Client: This site on a Neisseria glycosyl transferase mixes acidic and basic side chains with a few nonpolar ones, spread over strands and loops. How should an antibody Fv meet such a surface?

The target sequence is: MNRFKYIFSLLLASTIMLLLNGCGRSETYRGTWKAMDTNNVPMEIVFEEKQFTLSDLQKNTKKTYRYSQNTIQYENGKHRYGIQVENGANFSIAFPFQNDEECAMLIAPDNTVVMTLDRTKHLPLKDFWQLNR

The starting heavy and light chains are: VH: EVQLQESGPSLVKPSQTLSLTCSVTGDSSSSYSWSWIRKFPGNKLEYMGYIRSSGRTYYHPSLKSRISITRDTSKNQYYLQLNSVTTEDTATYYCASANLDVWGAGTTVTVSS VL: DIVLTQSPATLSVTPGDSVSLSCRASQSVGVDLHWYQQKSHESPRLLIKYISMLVSGIPSRFSGSGSGTDFTLSINSVETEDFGMYFCQQDLTLPFTFGGGTKLEIK

Computed backbone of the complex, before any changes:
């Protein structure tokens, strides 16, 4: 099982060009997240199978984006999912802590963190790395 | 849609341990951590704590010496233990999703000799 | 701990009346203020999240407003099914806390 997942993860990295439409989907990031951008603006993101809704909680505005998942990486209990926003950029949803699916990061194509995601609290990026204390 | 159901004894004697189970069924993809809340006679609600998918917990400071929240992920069950109970622990106990949008039906526990 | 103070403790009204329920926080809770309804023998039901976001399936006669420390739940034209307890709740700072509740009852 674990050996097979290692091989599958490595093959995904080498077979990115074989993904036709991001036909996979994952339950791990589905649902509601408390989110915070790098300017400490509190947001909510709700991921559904083929769309997500981003809400600015200070302005009380929301926008829905269609997306598809195009990559999956799994290593040592950490997940990273590549997502393609329709008519937009390719982002990553990263779970940087081993065996912890309760906090994540939304990562831009230039590999910068654009939002923290947490199931329980809005977390400024500066506090994100202190979660496992 | 996720459903939550609390179960356990309705009567516990003082100084004993209160043990409750939260059973989670249905589609739980929107929540991966679970909370315990209680409502005292007189309608006062108290947030007791949570358990995350990682197994890490938070406990209300006033309960920290007596409370334990644990899980069995293979059964999709979450457990509350409250040690050394007194009559002041008489309450209706609820489990709820992480964002407190889905609540169980609640179970009323009376602590009485 | 952040204390949430609700007023009035009891509000007696006739169906068709419009009402406002107050919640005051002992310190700012930002946007992390939510409203629940609890009827007799039922579990709490989330009505409004993040001050003013109406939850799917909740009637539009419910609305929320406020900022910082002062928050209001409004019910436009109370219906018979609206009678019960109303709680505000904050989840900015642990421990998360609830207000003492407002009982909405028939006059």

Consultant: Charges need partners to repay the water they shed, while nonpolar surfaces need close packing. All structures and outcomes here come from computer prediction, not measurement. Numbering runs sequentially along each chain, and residues without a chain label are the target's. Each mutant is built on the running best and compared with it.

Client: Does light-chain G30N retain, exceed or fall short of the starting design's binding?

Consultant: It is predicted to exceed it, and becomes the running best. The CDR-L1 glycine has no steady contact, whereas asparagine grazes P42 and Q58. So light a touch explains little, though light-chain Y50 also gains a hydrogen bond to K34.

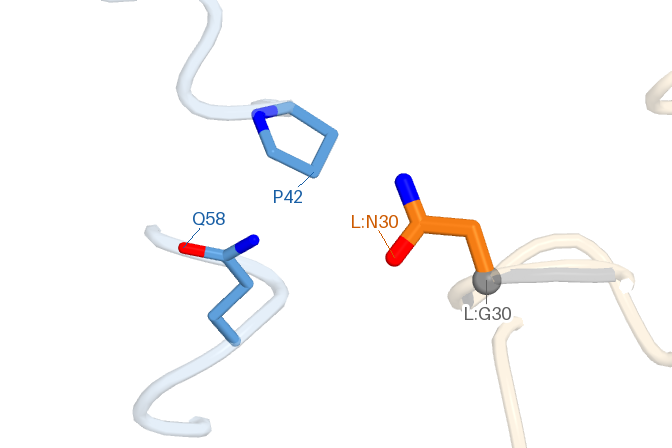
Light-chain G30N near P42 and Q58, with the old side chain gray, the new one orange and target residues blue. Only one of the repeated predictions is pictured each time, with dashes for its possible hydrogen bonds; some don't hold up in repeat predictions, and the text doesn't count them.

Client: Does heavy-chain R56K damage the interface?

Consultant: No, predicted binding holds, and the running best stands. In CDR-H2, arginine hydrogen-bonds to N132 and the L131 backbone. Lysine bonds to the N132 backbone and still packs against that residue, so either long, basic side chain seems adequate.

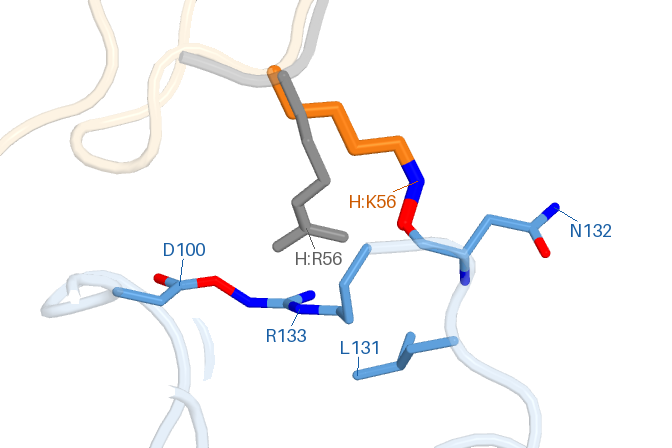
Heavy-chain R56K with D100, L131, N132 and R133.

Client: Would heavy-chain N99A with light-chain V31G bind better or worse?

Consultant: Far worse, by prediction, so both are dropped. The CDR-H3 asparagine only brushes T32 and R119, while the CDR-L1 valine rests against P42, L57 and Q58. The mutant cannot be placed reliably on the target. Losing that nonpolar packing may matter, but the two mutations cannot be separated.

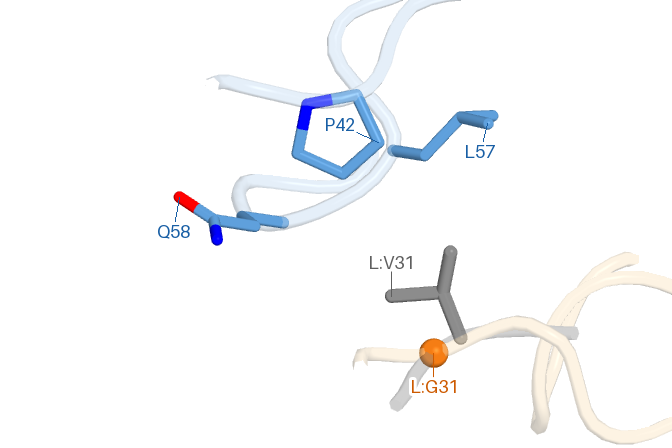
Light-chain V31G with P42, L57 and Q58.

Client: If heavy-chain S53R and light-chain D32L are made, does binding suffer?

Consultant: No, modelled binding improves, and both carry forward. In CDR-H2, serine hydrogen-bonds to E102 and the E101 backbone; arginine packs against E102 and bonds to it through its own backbone. In CDR-L1, aspartate's salt bridge to K34 and hydrogen bond to H122 give way to leucine packing on P42 and H122. The pose shifts. Positive charge may suit the acidic loop, and leucine the two rings, but neither earns credit alone.

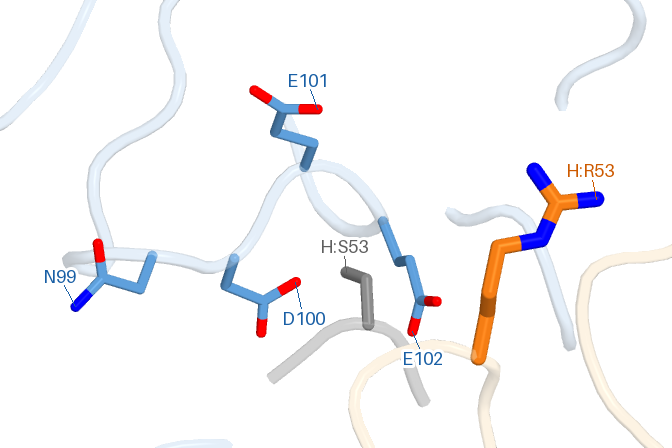
Heavy-chain S53R beside the target's N99, D100, E101 and E102.

Client: Is the light-chain F96W mutant a stronger binder or a weaker one?

Consultant: A stronger one in the predictions, making it the running best. Both rings lie against K121 from CDR-L3, but tryptophan's broader face may cover the lysine better. Heavy-chain Y32 also gains packing and a hydrogen bond with T32.

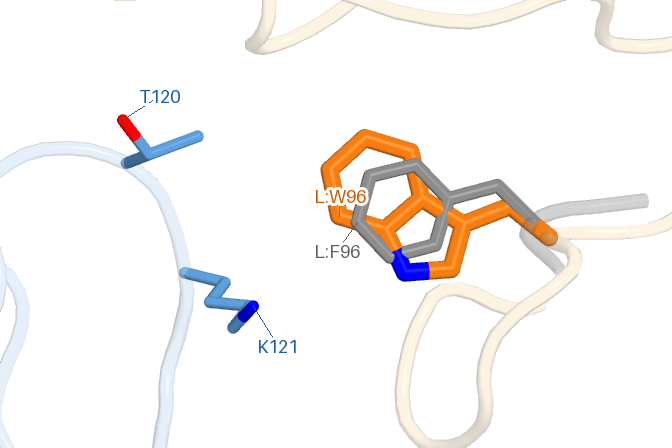
Light-chain F96W with T120 and K121.

Client: Summarise what heavy-chain Y50L does to binding.

Consultant: Predicted binding is essentially unaltered, so tyrosine stays. It packs against T120 and hydrogen-bonds to K121 from CDR-H2, whereas leucine meets L131 in a shifted pose. New bonds from heavy-chain S33 and heavy-chain R52 to E102 may compensate.

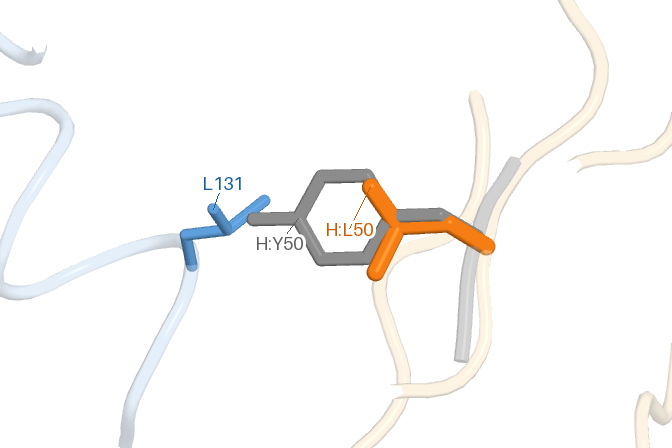
Heavy-chain Y50L near L131, with the old binder laid onto the new pose.

Client: Does heavy-chain R52N match, exceed or fall short of the running best?

Consultant: It is expected to fall short. This CDR-H2 arginine packs against E102, forms a salt bridge with D118 and hydrogen-bonds to T120. Asparagine keeps only the packing. Arginine's reach and charge apparently outweigh any repulsion from nearby K121.

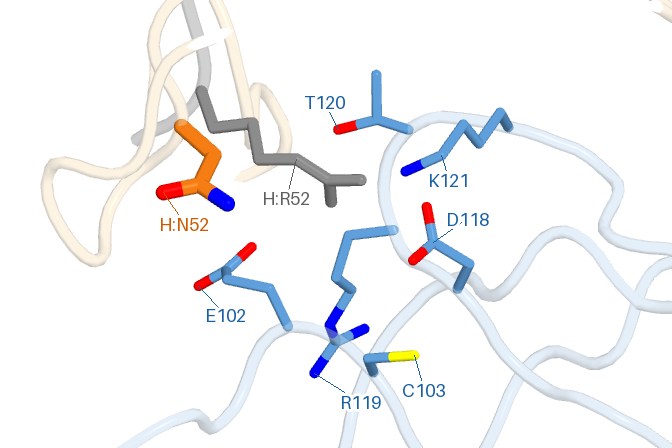
Heavy-chain R52N with E102, C103, D118, R119, T120 and K121.

Client: Does light-chain Y50I harm the interface?

Consultant: Yes, predicted binding suffers badly. The CDR-L2 tyrosine lies against L57 and H122 and hydrogen-bonds to the histidine. Isoleucine retains only L57, suggesting that the H122 contact matters.

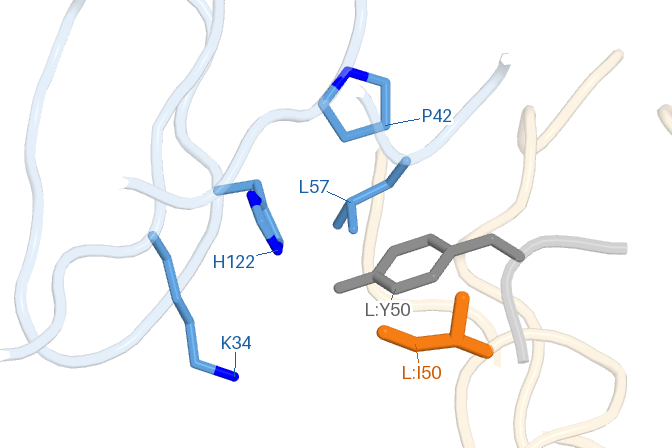
Light-chain Y50I with K34, P42, L57 and H122.

Client: Would light-chain Y50F bind better or worse than the running best?

Consultant: Far worse, according to the predictions. Phenylalanine keeps the ring and the L57 packing, yet also loses H122. Since only the hydroxyl is missing, its hydrogen bond probably holds tyrosine against the histidine.

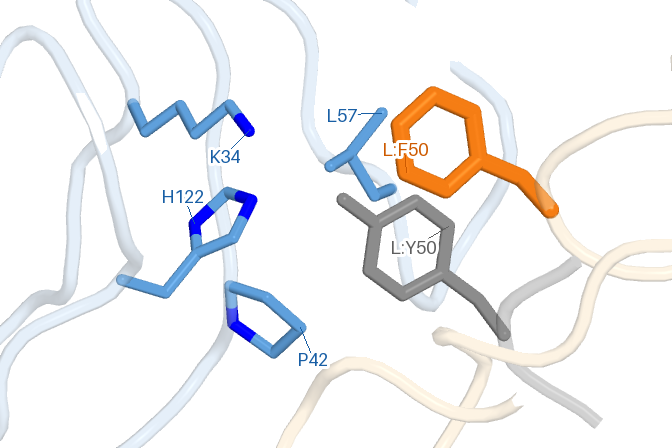
Light-chain Y50F with K34, P42, L57 and H122.

Client: With heavy-chain R53S and light-chain N30T, would binding suffer?

Consultant: Yes, computed binding declines. The restored serine keeps the backbone bond to E102 and adds another hydrogen bond. In the running best, light-chain N30 bonds to the N40 backbone, while threonine merely skims N40, P42 and Q58. Losing that bond or arginine's charge could be responsible.

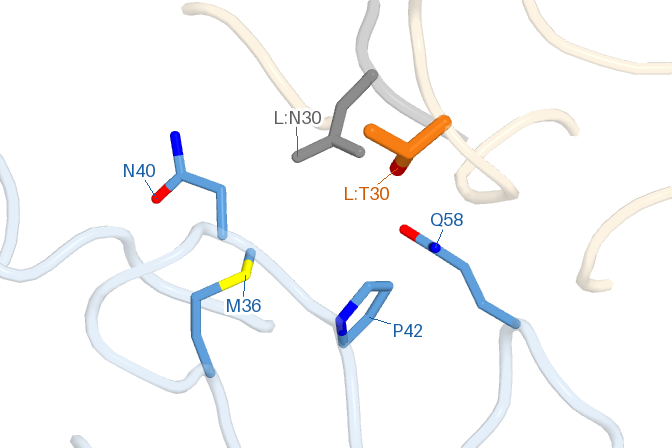
Light-chain N30T with M36, N40, P42 and Q58.

Client: Does heavy-chain R52L make a stronger binder or a weaker one?

Consultant: A much weaker one, as modelled. Leucine hardly reaches E102 and T120, and cannot reproduce arginine's bonds to D118 and T120. It costs more than asparagine, perhaps because a purely nonpolar group fits poorly among these charges.

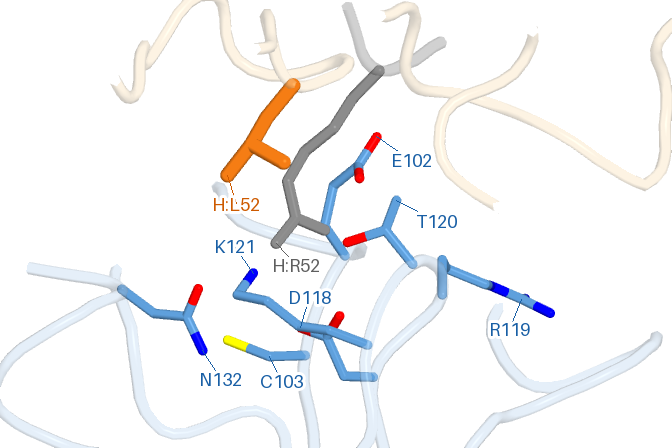
Heavy-chain R52L with E102, C103, D118, R119, T120, K121 and N132.

Client: What is the consequence of heavy-chain Y50R with light-chain D91H?

Consultant: Sharply reduced binding is predicted. The tyrosine engages T120 and K121, and the CDR-L3 aspartate just brushes K34; after mutation, no dependable pose emerges. Adding positive charge and removing negative charge near lysines could be unfavorable, but neither mutation is isolated.

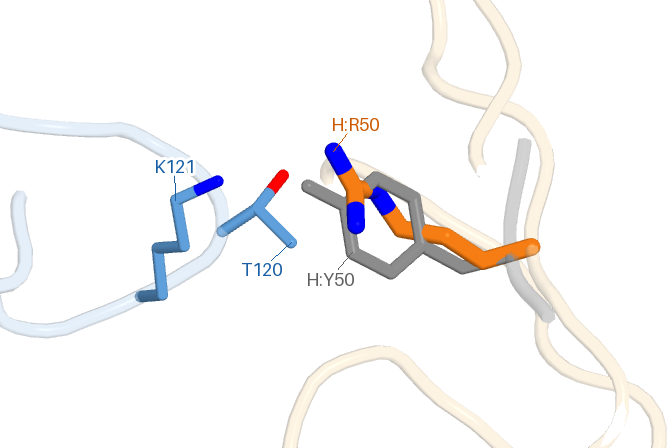
Heavy-chain Y50R with T120 and K121, the mutant laid onto the earlier design's pose.

Client: Does heavy-chain Y32R with heavy-chain R53S retain, exceed or fall short of the running best's binding?

Consultant: It falls short in the predictions. The CDR-H1 tyrosine packs against T32 and R119, hydrogen-bonding to the former's backbone and to the latter. Arginine only grazes E102, while serine again adds a bond there. The pose shifts and contacts with T120 are lost, though either mutation could contribute.

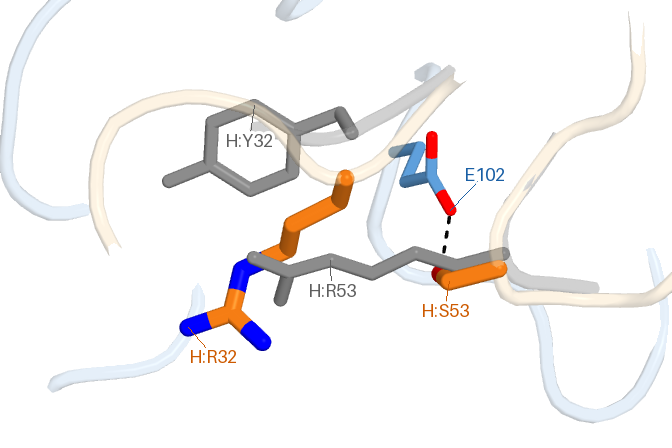
Heavy-chain Y32R and R53S near E102, with the old binder laid onto the new pose.

Client: Is heavy-chain Y32F damaging to the interface?

Consultant: Yes, binding is expected to weaken. Phenylalanine packs against R119 and E102 but loses T32 and both hydrogen bonds, which suggests that the hydroxyl positions the ring.

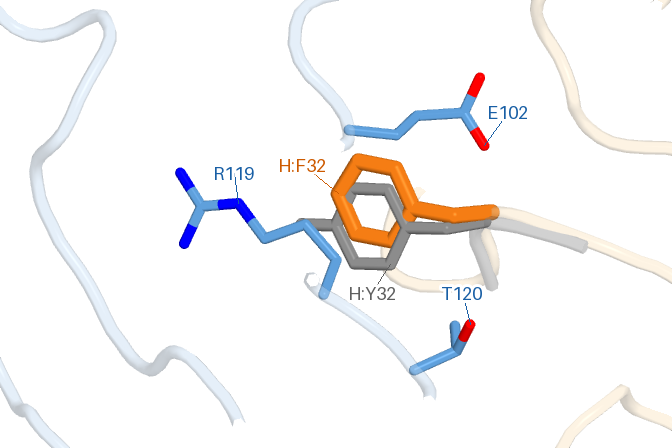
Heavy-chain Y32F with E102, R119 and T120, the old binder laid onto the new pose.

Client: Would light-chain N30D bind better or worse?

Consultant: Worse, by prediction. Aspartate packs against P42 and hydrogen-bonds to Q58, but gives up the N40 backbone. Asparagine's amide can donate a hydrogen bond, which aspartate and glycine side chains cannot, and threonine may lack the reach.

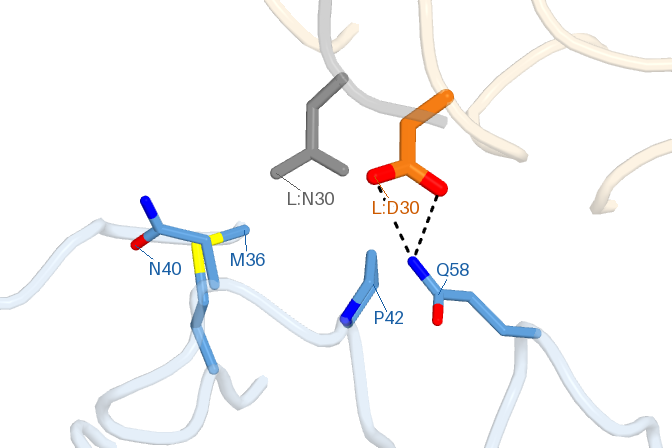
Light-chain N30D with M36, N40, P42 and Q58.

Client: If heavy-chain Y32T is made, does binding suffer?

Consultant: Yes, modelled binding drops. The threonine hydrogen-bonds to E102 in a shifted pose, abandoning the target's T32 and R119. Taken with phenylalanine, this implies that ring and hydroxyl are needed together.

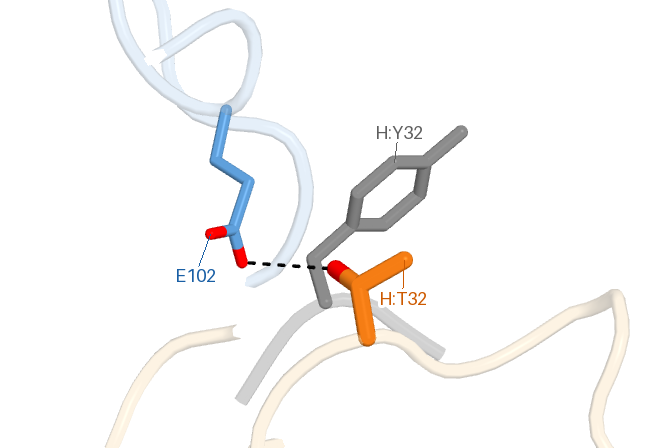
Heavy-chain Y32T near E102, with the old binder laid onto the new pose.

Client: Which design comes out best overall?

Consultant: The one carrying heavy-chain S53R and light-chain G30N, D32L and F96W. It is predicted to bind far better than the start, with a confidently modelled interface.

Its sequences are: VH: EVQLQESGPSLVKPSQTLSLTCSVTGDSSSSYSWSWIRKFPGNKLEYMGYIRRSGRTYYHPSLKSRISITRDTSKNQYYLQLNSVTTEDTATYYCASANLDVWGAGTTVTVSS VL: DIVLTQSPATLSVTPGDSVSLSCRASQSVNVLLHWYQQKSHESPRLLIKYISMLVSGIPSRFSGSGSGTDFTLSINSVETEDFGMYFCQQDLTLPWTFGGGTKLEIK

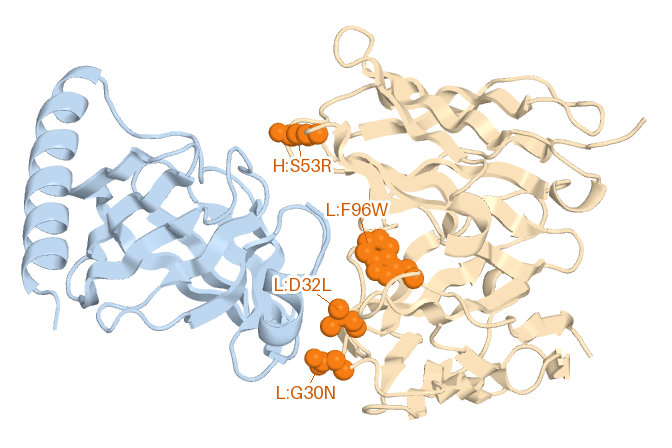
The whole final complex, with the target pale blue, the binder pale orange and side chains that differ from the start as orange spheres.

Client: So what does this target want from a binder?

Consultant: The predictions favor tyrosines that both pack and hydrogen-bond: light-chain Y50 at L57 and H122, and heavy-chain Y32 at T32 and R119. They also favor the long, positive heavy-chain R52 reaching D118 and T120, the broad ring of light-chain W96 against K121, and the neutral amide of light-chain N30 by N40.

Less certainly, since they change only in pairs, they favor nonpolar light-chain V31 and L32 at P42, and heavy-chain R53 by the acidic loop. Heavy-chain position 56 tolerates lysine, and heavy-chain position 50 leucine.

They argue against removing either key tyrosine's hydroxyl, putting a shorter, neutral residue at heavy-chain position 52, or placing an acid at light-chain position 30. The pairings of heavy-chain N99A with light-chain V31G, and heavy-chain Y50R with light-chain D91H, are also predicted to be best avoided.